Biochemist: What are the two sequences?

Structural biologist: The target is the bacterial RsbT co-antagonist protein RsbRA: MKLWDGVLALPMIGTLDSQRTQVVMESLLQRIVDTGSEIAIIDITSVPTVDTLVAQHLLKTVTAIRLMGADAIISGVRPQIAQTIVHLGLDLQGIVTKANLADALGLALKRTGLTVTQAMR

The starting binder is an antibody Fv: VH: QVQLVESGGNVVQPGRSLRLSCTASGFLSSFDLMHWVRQAPDKGLEWVAIISVDQKFQFYADSVKGRFTISRDNSKDTLYLQMNSLRAEDTAVYYCAKWDISDFTLHGMDVWGQGTTVTVSS VL: DIQMTQSPSTLSASVGDRVTITCRASQSIDDSLAWYQQKPGKAPKLLIYKASSLESGVPSRFSGSGSGTEFTLTISGLQPDDFATYYCQQEYKGITFGQGTKVEIK

Co-folded model of the target and the binder:
């Protein structure tokens, strides 16, 4: 979903498995190419748990977004999910996380370098 | 332990094509990422292309986009780099390398081949 | 693209010296930085990942530090085997190598 120039957001909804995550990732990556987006926000607010396979797909998605020259922000990382990610041994270094989508959007605005003339639209 | 062996380097004329191969021995996870990295004689290291082992993602450096294609044969554990419209600037040693994310840590390129030499000259 | 600038380009040192190589990123890369050692005619070898984590089998005289835009590789007690070229590499956004730092015998 394109929120404004240079920013896409992807809500991940419901139970994530390897197959569904791959389909969603391919769609997001294609959308980044098509729009030339600078920032992609992956929102996991509606993801109840993160297991090993889901975690690997999240890292792979963030890696792919970054390799395309875009930033990746994960939003909806509540304290319980953050603790689970750490317990699974996930490396969150270099991955920007925010508790909610609003905070992620605020960071996306800052990082796109939007001026008053661009942001007032 | 994964080992990588490149092959297919040669001397070719500008405008010609060449195909490099990288054969992996040992286990590769479907979440591993494979790279081509090159090094010209008078330059440092330059990243060229990346593909995931499951072939869902492929990306290229701007300097090779549209001319080079990275691919993988699922049945042979072999990575390829198809290089078309070769230029003198493509003269380099070409390495394949593995980026391991299977243990949830981004480890950089932890396994490298020994390289194969491509020379583009008239 | 995120530009990686190493300094110095070349340094001369003696066995036993403490040497420091600096890598500067054109924008913040948090800790998404790796260091490689390369000897002539050989492939690069990973030394440090995540700015400061030592790769398995790498001697403890190698250490990395920094985050954001400024990073260092330090060799404490330089050995004959350490005369090589060193590269930093960012993996925060795209993949970019520094231009290299050659460590030579004084």
């Amino acid at each position: 979903m394109k929120l404004w120039d240079g920013v896409l957001a992807l809500p991940m909804i419901g139970t994530l498995d390897s197959q569904r995550t791959q389909v969603v990732m391919e769609s997001l990556l294609q959308r980044i190419v098509d729009t030339g987006s600078e920032i992609a926000i992956i929102d996991i607010t509606s993801v109840p748990t993160v297991d090993t396979l889901v975690a690997q797909h999240l890292l792979k998605t963030v890696t792919a977004i970054r390799l395309m020259g875009a930033d990746a922000i994960i939003s909806g990382v509540r304290p319980q999910i953050a603790q689970t990610i750490v317990h699974l041994g996930l490396d969150l270094q270099g991955i920007v996380t925010k508790a909610n989508l609003a905070d992620a959007l605020g960071l996306a605005l800052k990082r796109t370098g939007l001026t008053v003339t661009q942001a007032m639209r | 332990q994964v080992q990588l062996v490149e092959s297919g380097g040669n001397v070719v004329q500008p405008g010609r094509s060449l195909r490099l191969s990288c054969t992996a021995s040992g286990f590769l996870s479907s979440f591993d990422l494979m790279h081509w990295v090159r090094q010209a004689p008078d330059k440092g290291l330059e990243w060229v292309a990346i593909i995931s082992v499951d072939q869902k993602f492929q990306f290229y450096a701007d300097s090779v986009k549209g001319r080079f294609t990275i691919s993988r044969d699922n049945s042979k554990d072999t990575l390829y780099l198809q290089m078309n419209s070769l230029r003198a600037e493509d003269t380099a040693v070409y390495y394949c390398a593995k980026w391991d994310i299977s243990d949830f840590t981004l480890h950089g390129m932890d396994v490298w081949g020994q390289g194969t030499t491509v020379t583009v000259s008239s | 693209d995120i530009q990686m600038t190493q300094s110095p380009s070349t340094l001369s040192a003696s066995v036993g010296d403490r040497v420091t190589i600096t890598c500067r990123a054109s924008q913040s890369i948090d800790d998404s930085l790796a260091w490689y050692q390369q000897k002539p005619g050989k492939a690069p070898k990973l030394l440090i990942y995540k700015a400061s984590s030592l790769e398995s089998g790498v001697p403890s005289r190698f250490s990395g530090s920094g985050s954001g835009t400024e990073f260092t590789l330090t060799i404490s007690g330089l050995q004959p085997d350490d005369f090589a070229t060193y590269y930093c590499q960012q993996e925060y956004k795209g993949i970019t190598f520094g231009q290299g730092t050659k460590v030579e015998i004084k």

Biochemist: And the site?

Structural biologist: It is mostly helical. VH covers the target's Q56, K60, T63 and L67, while VL meets its R66 and the stretch from D91 to G94. Numbering is sequential along each chain. All structures and binding effects here are computed predictions, with no experimental measurements behind them.

Biochemist: With that as the baseline, what does VH D54→S + VH T105→N do?

Structural biologist: It ranks lower, and its pose is uncertain. In the baseline, VH D54 forms a salt bridge with target K60, and VH T105 grazes target D91. Serine cannot keep that charge pairing, which may explain the drop.

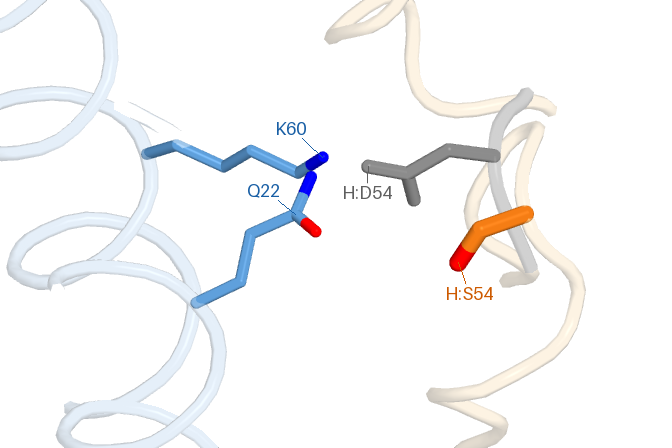
VH D54→S overlaid on the earlier pose near target Q22 and K60, with the old side chain gray, the new one orange and target residues blue. Only one of the repeated predictions is pictured each time, with dashes for its possible hydrogen bonds; the text counts only contacts that most of the models share.

Biochemist: What about VL D30→Y + VL D31→S?

Structural biologist: This design scores above the baseline and replaces it. In CDR-L1, tyrosine lies against target G94 as aspartate did, while serine gives up the hydrogen bond to target Q93. Shedding negative charge near target D91 might help, but the contacts don't explain the gain.

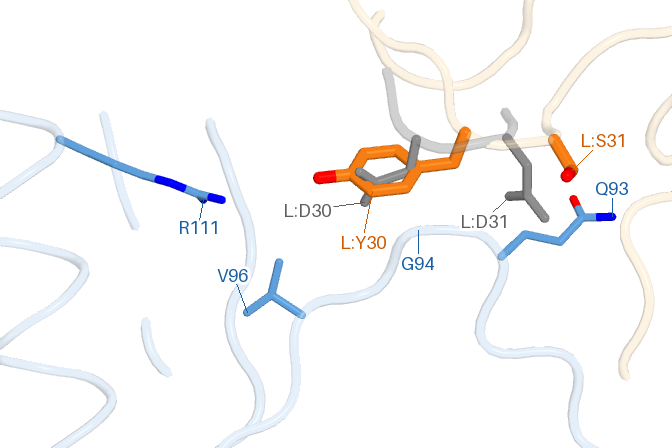
VL D30→Y + VL D31→S with target Q93, G94, V96 and R111.

Biochemist: And VH S102→L + VL G94→W?

Structural biologist: It ranks far lower, with no reliable placement. VH S102 had a backbone hydrogen bond to target Q56, and VL G94 paired backbone to backbone with target R66. Such a close approach may leave no room for tryptophan.

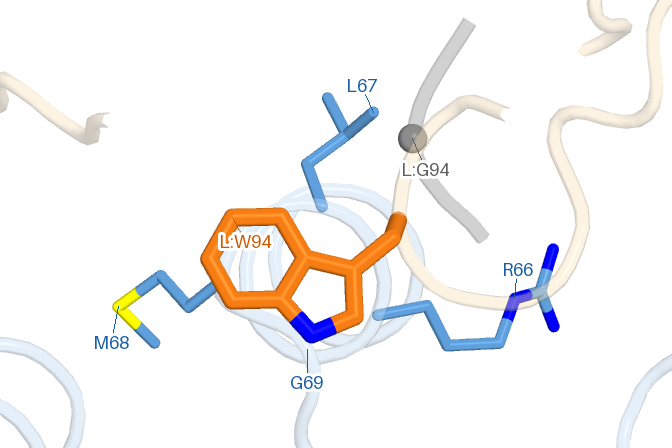
VL G94→W beside target R66, L67, M68 and G69.

Biochemist: How does VL Y30→I + VL Y92→F fare?

Structural biologist: The modelled interaction gets much weaker, and the pose is unresolved. Both tyrosines rested on target G94, and VL Y92 also on target R66. Both hydroxyls disappear, along with one ring, but I can't say which loss matters.

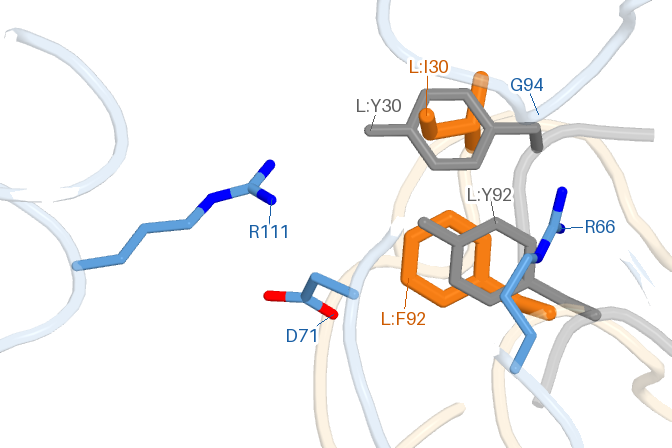
VL Y30→I + VL Y92→F with target R66, D71, G94 and R111.

Biochemist: Suppose we take VH S102→D + VL Y30→R?

Structural biologist: That scores far below the baseline, without a trustworthy pose. Charges replace neutral residues that contacted target Q56 and G94, respectively. Partly burying either could be costly.

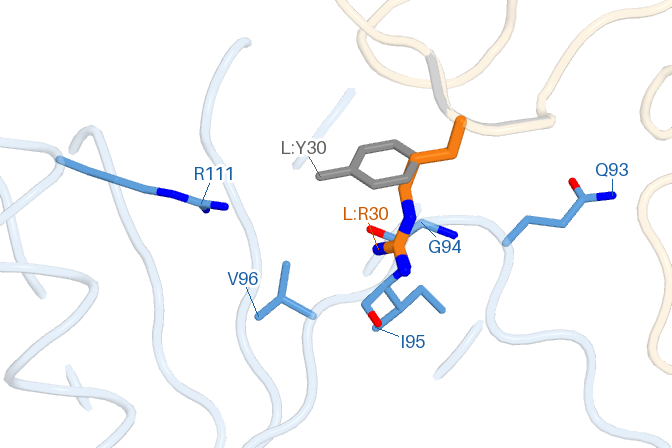
VL Y30→R overlaid on the earlier pose near target Q93, G94, V96 and R111.

Biochemist: What happens with VH F31→Y + VH F104→E?

Structural biologist: It is inferior by the score, and its placement is doubtful. VH F31 lay against target L53, Q56 and H57, and VH F104 against target T52, A55, Q56 and L90. Glutamate probably suits that largely nonpolar patch poorly, especially with target D91 nearby.

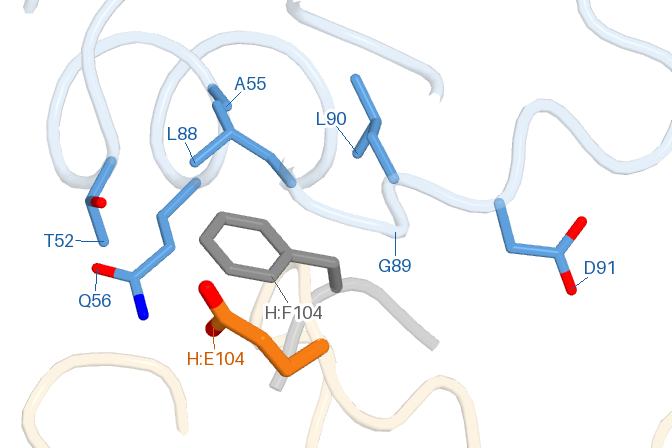
VH F104→E overlaid on the earlier pose near target A55, Q56, L90 and D91.

Biochemist: And VL Y30→T + VL K93→N?

Structural biologist: The pair is predicted to destabilize the complex greatly, leaving the pose unclear. Threonine removes the ring beside target G94, and asparagine cannot keep the salt bridge from VL K93 to target D71. Either could contribute.

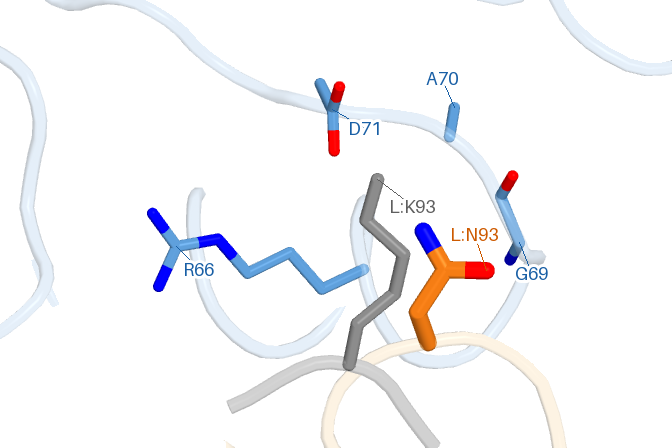
VL K93→N with target R66, G69, A70 and D71.

Biochemist: What about VH T105→N + VL E91→L?

Structural biologist: This design ranks higher and becomes the baseline. VH 105 goes from brushing target L59, G89 and D91 to brushing target Q93. VL 91 has no persistent target contact either way. Elsewhere, VH S30 and F31 gain contacts with target K60, so the benefit may be indirect. The asparagine also appeared alongside VH D54→S, which adds suspicion that losing that salt bridge hurt.

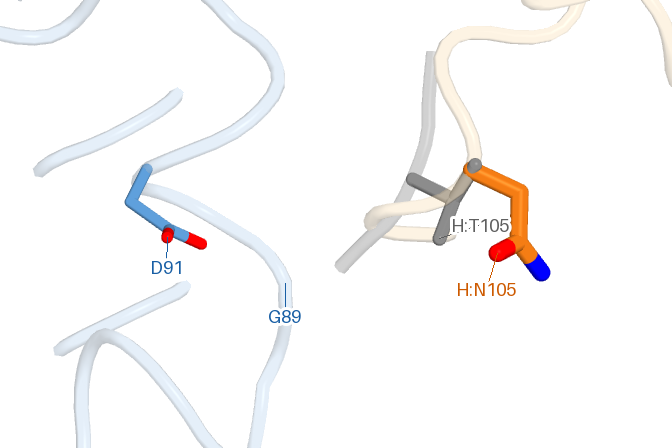
VH T105→N near target G89 and D91.

Biochemist: How does VH F104→S + VL S32→H do?

Structural biologist: The modelled interaction gets stronger, and both swaps are kept. Serine surrenders the phenylalanine's packing against target A55, Q56, L59, L88 and L90. However, histidine settles against target G94, where VL Y30 loses contact, and VH N105 gains a hydrogen bond to target T63. Perhaps the smaller residue lets CDR-H3 sit differently, though neither swap is isolated.

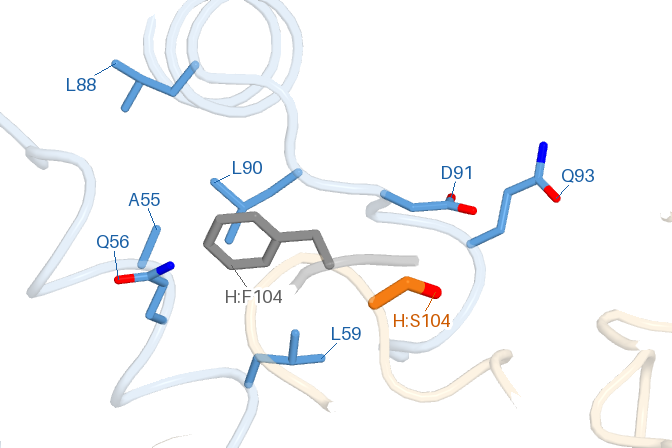
VH F104→S with target A55, Q56, L59, L88, L90, D91 and Q93.

Biochemist: And VH F31→T + VH F57→Y?

Structural biologist: It scores far below the baseline. Threonine loses the ring's hold on target L53, Q56, H57 and K60. Tyrosine meets target L29 instead of K60 and A64, and the binder shifts. Losing the aromatic packing around target K60 is a plausible cause.

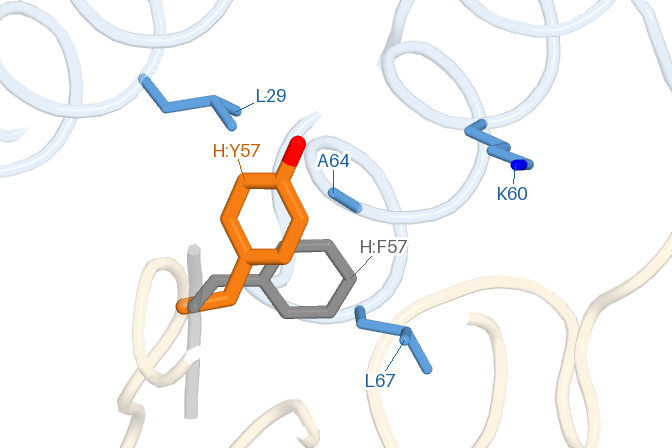
VH F57→Y with target L29, K60, A64 and L67.

Biochemist: What does VH S104→P + VL E55→Q give?

Structural biologist: A design far inferior by the score. Proline presses on target L90 and D91, where serine only skimmed L59 and D91, while VL 55 stays without a lasting contact. The pose moves, and VH F57 leaves target K60. Proline may constrain CDR-H3 unfavorably.

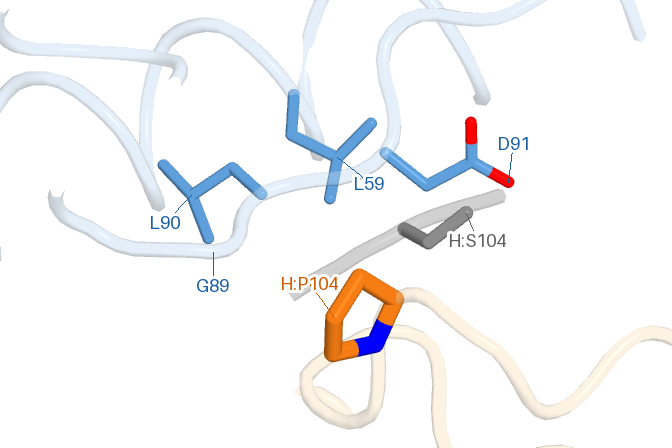
VH S104→P with target L59, G89, L90 and D91.

Biochemist: What about VH S102→L + VH L106→A?

Structural biologist: That ranks lower. Leucine at VH 102 touches target Q56 but lacks the earlier backbone hydrogen bond, and alanine no longer reaches target Q93 and G94. VH N105 also loses its bond to target T63, suggesting a disturbed loop.

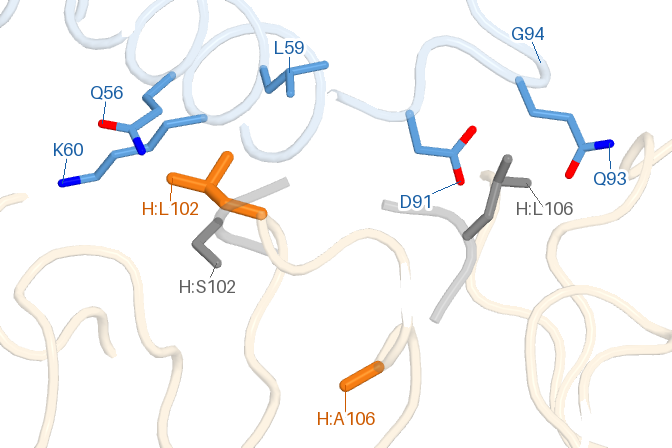
VH S102→L + VH L106→A with target Q56, L59, K60, D91, Q93 and G94.

Biochemist: And VH F31→N + VH S104→P?

Structural biologist: The modelled interaction gets much weaker. Asparagine trades broad aromatic packing for a hydrogen bond to target K60, and proline just grazes target G89 and D91. In the shifted pose, VH D54 loses target K60 and approaches the like-charged target E26, which is probably unfavorable.

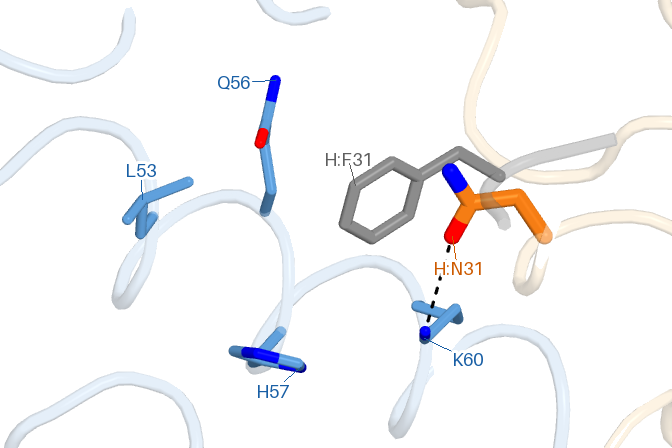
VH F31→N with target L53, Q56, H57 and K60.

Biochemist: How about VH S104→M + VH L106→F?

Structural biologist: These are predicted to destabilize the complex considerably. Methionine reaches target L90, and phenylalanine lies on target L59 rather than Q93 and G94. The bond from VH N105 to target T63 disappears, so the added hydrophobic bulk seems to come at the expense of loop fit.

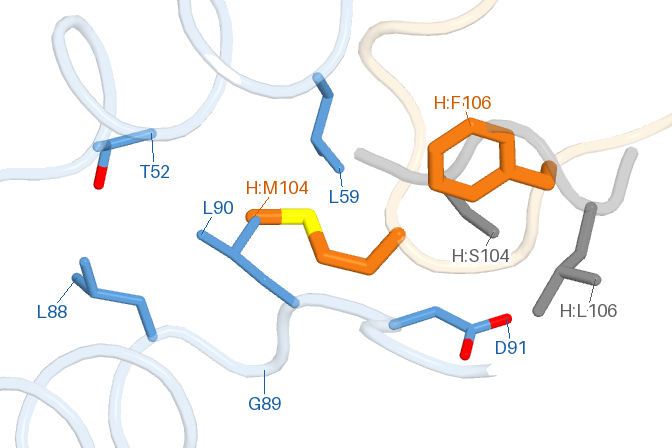
VH S104→M + VH L106→F near target L59, L90 and D91, with the old binder overlaid on the new pose.

Biochemist: And VH I101→L + VH L106→I?

Structural biologist: It ranks far lower. VH 101 keeps target T63 but loses K60, VH 106 loses target Q93 and G94, and VH N105 again drops its bond to target T63. These swaps only move a side-chain branch, so shape appears to matter beyond hydrophobicity.

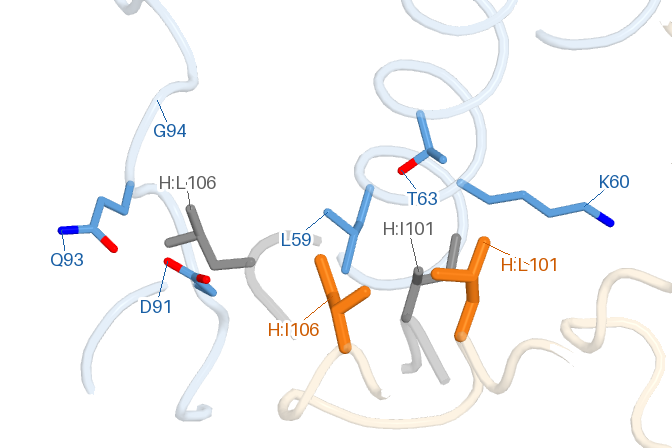
VH I101→L + VH L106→I with target L59, K60, T63, D91, Q93 and G94.

Biochemist: What does VH I50→V + VH K56→R do?

Structural biologist: It is superior by the score and becomes the baseline. In CDR-H2, valine retains the contact with target L67. Arginine keeps the salt bridge to target E26, also lies against it, and turns a simple contact with target Q22 into a hydrogen bond. Its broad guanidinium group may suit that polar pair, though valine could contribute too.

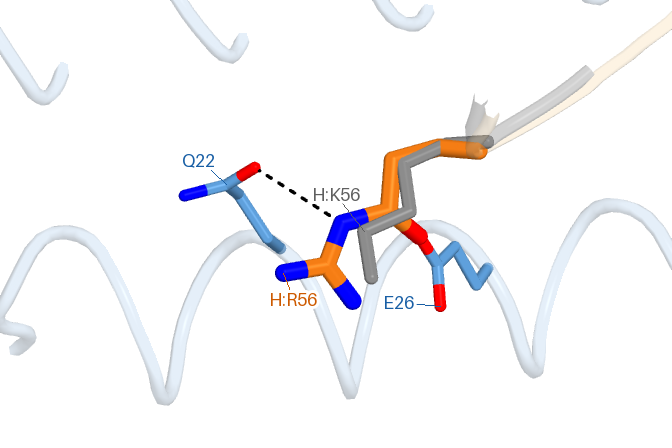
VH K56→R with target Q22 and E26.

Biochemist: And VH L106→F + VL Y92→F?

Structural biologist: That scores far below the baseline. VH 106 leaves target Q93 and G94 and only brushes T63 and R66. VL 92 keeps target R66 and adds G94, but VH D103 and N105 lose hydrogen bonds to target D91 and T63, respectively. Disruption of CDR-H3 is a likely contributor.

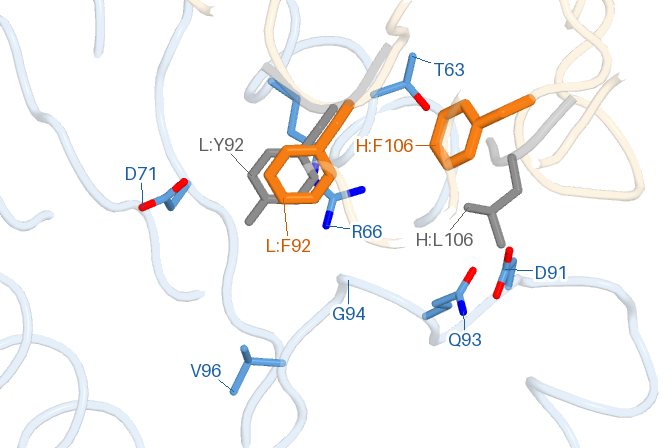
VH L106→F + VL Y92→F with target T63, R66, D71, D91, Q93, G94 and V96.

Biochemist: Which design comes out best overall?

Structural biologist: The one carrying VH I50→V + K56→R + F104→S + T105→N and VL D30→Y + D31→S + S32→H + E91→L. It ranks far higher than the start, with a confidently predicted interface.

Its sequences are: VH: QVQLVESGGNVVQPGRSLRLSCTASGFLSSFDLMHWVRQAPDKGLEWVAVISVDQRFQFYADSVKGRFTISRDNSKDTLYLQMNSLRAEDTAVYYCAKWDISDSNLHGMDVWGQGTTVTVSS VL: DIQMTQSPSTLSASVGDRVTITCRASQSIYSHLAWYQQKPGKAPKLLIYKASSLESGVPSRFSGSGSGTEFTLTISGLQPDDFATYYCQQLYKGITFGQGTKVEIK

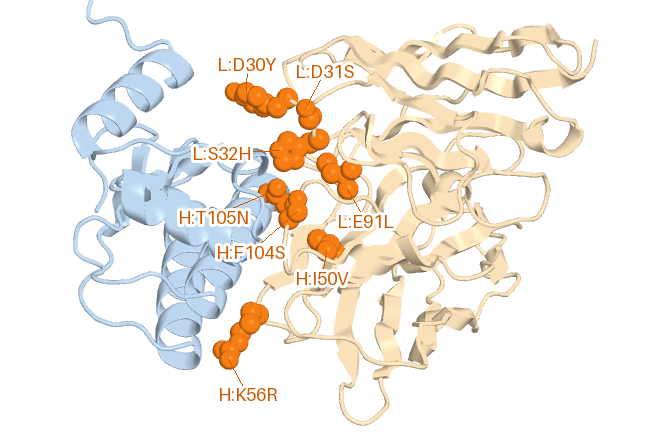
The final complex, with the target pale blue, the binder pale orange and side chains that differ from the start as orange spheres.

Biochemist: So what does this target want from a binder?

Structural biologist: The predictions favor nonpolar cover for its helical face: aromatic VH F31, F57 and F59 and aliphatic VH I101 around target K60 and A64, with VH V50, VH W99 and VL I95 on target L67. Complementary charges surround this, with VH D54, VH R56, VL K50 and VL K93 meeting target K60, E26, D91 and D71, respectively.

In CDR-H3, they favor small polar residues at VH 102 and 104, asparagine at 105 to bond with target T63, and leucine at 106 against target Q93 and G94. VL H32 also covers target G94, while VL Y92 and VL G94 hold target R66.

They argue against removing salt bridges, losing the ring at VH 31, putting proline at VH 104, reshaping VH L106 or enlarging VL G94. Because the swaps come in pairs, each single-position preference remains an inference.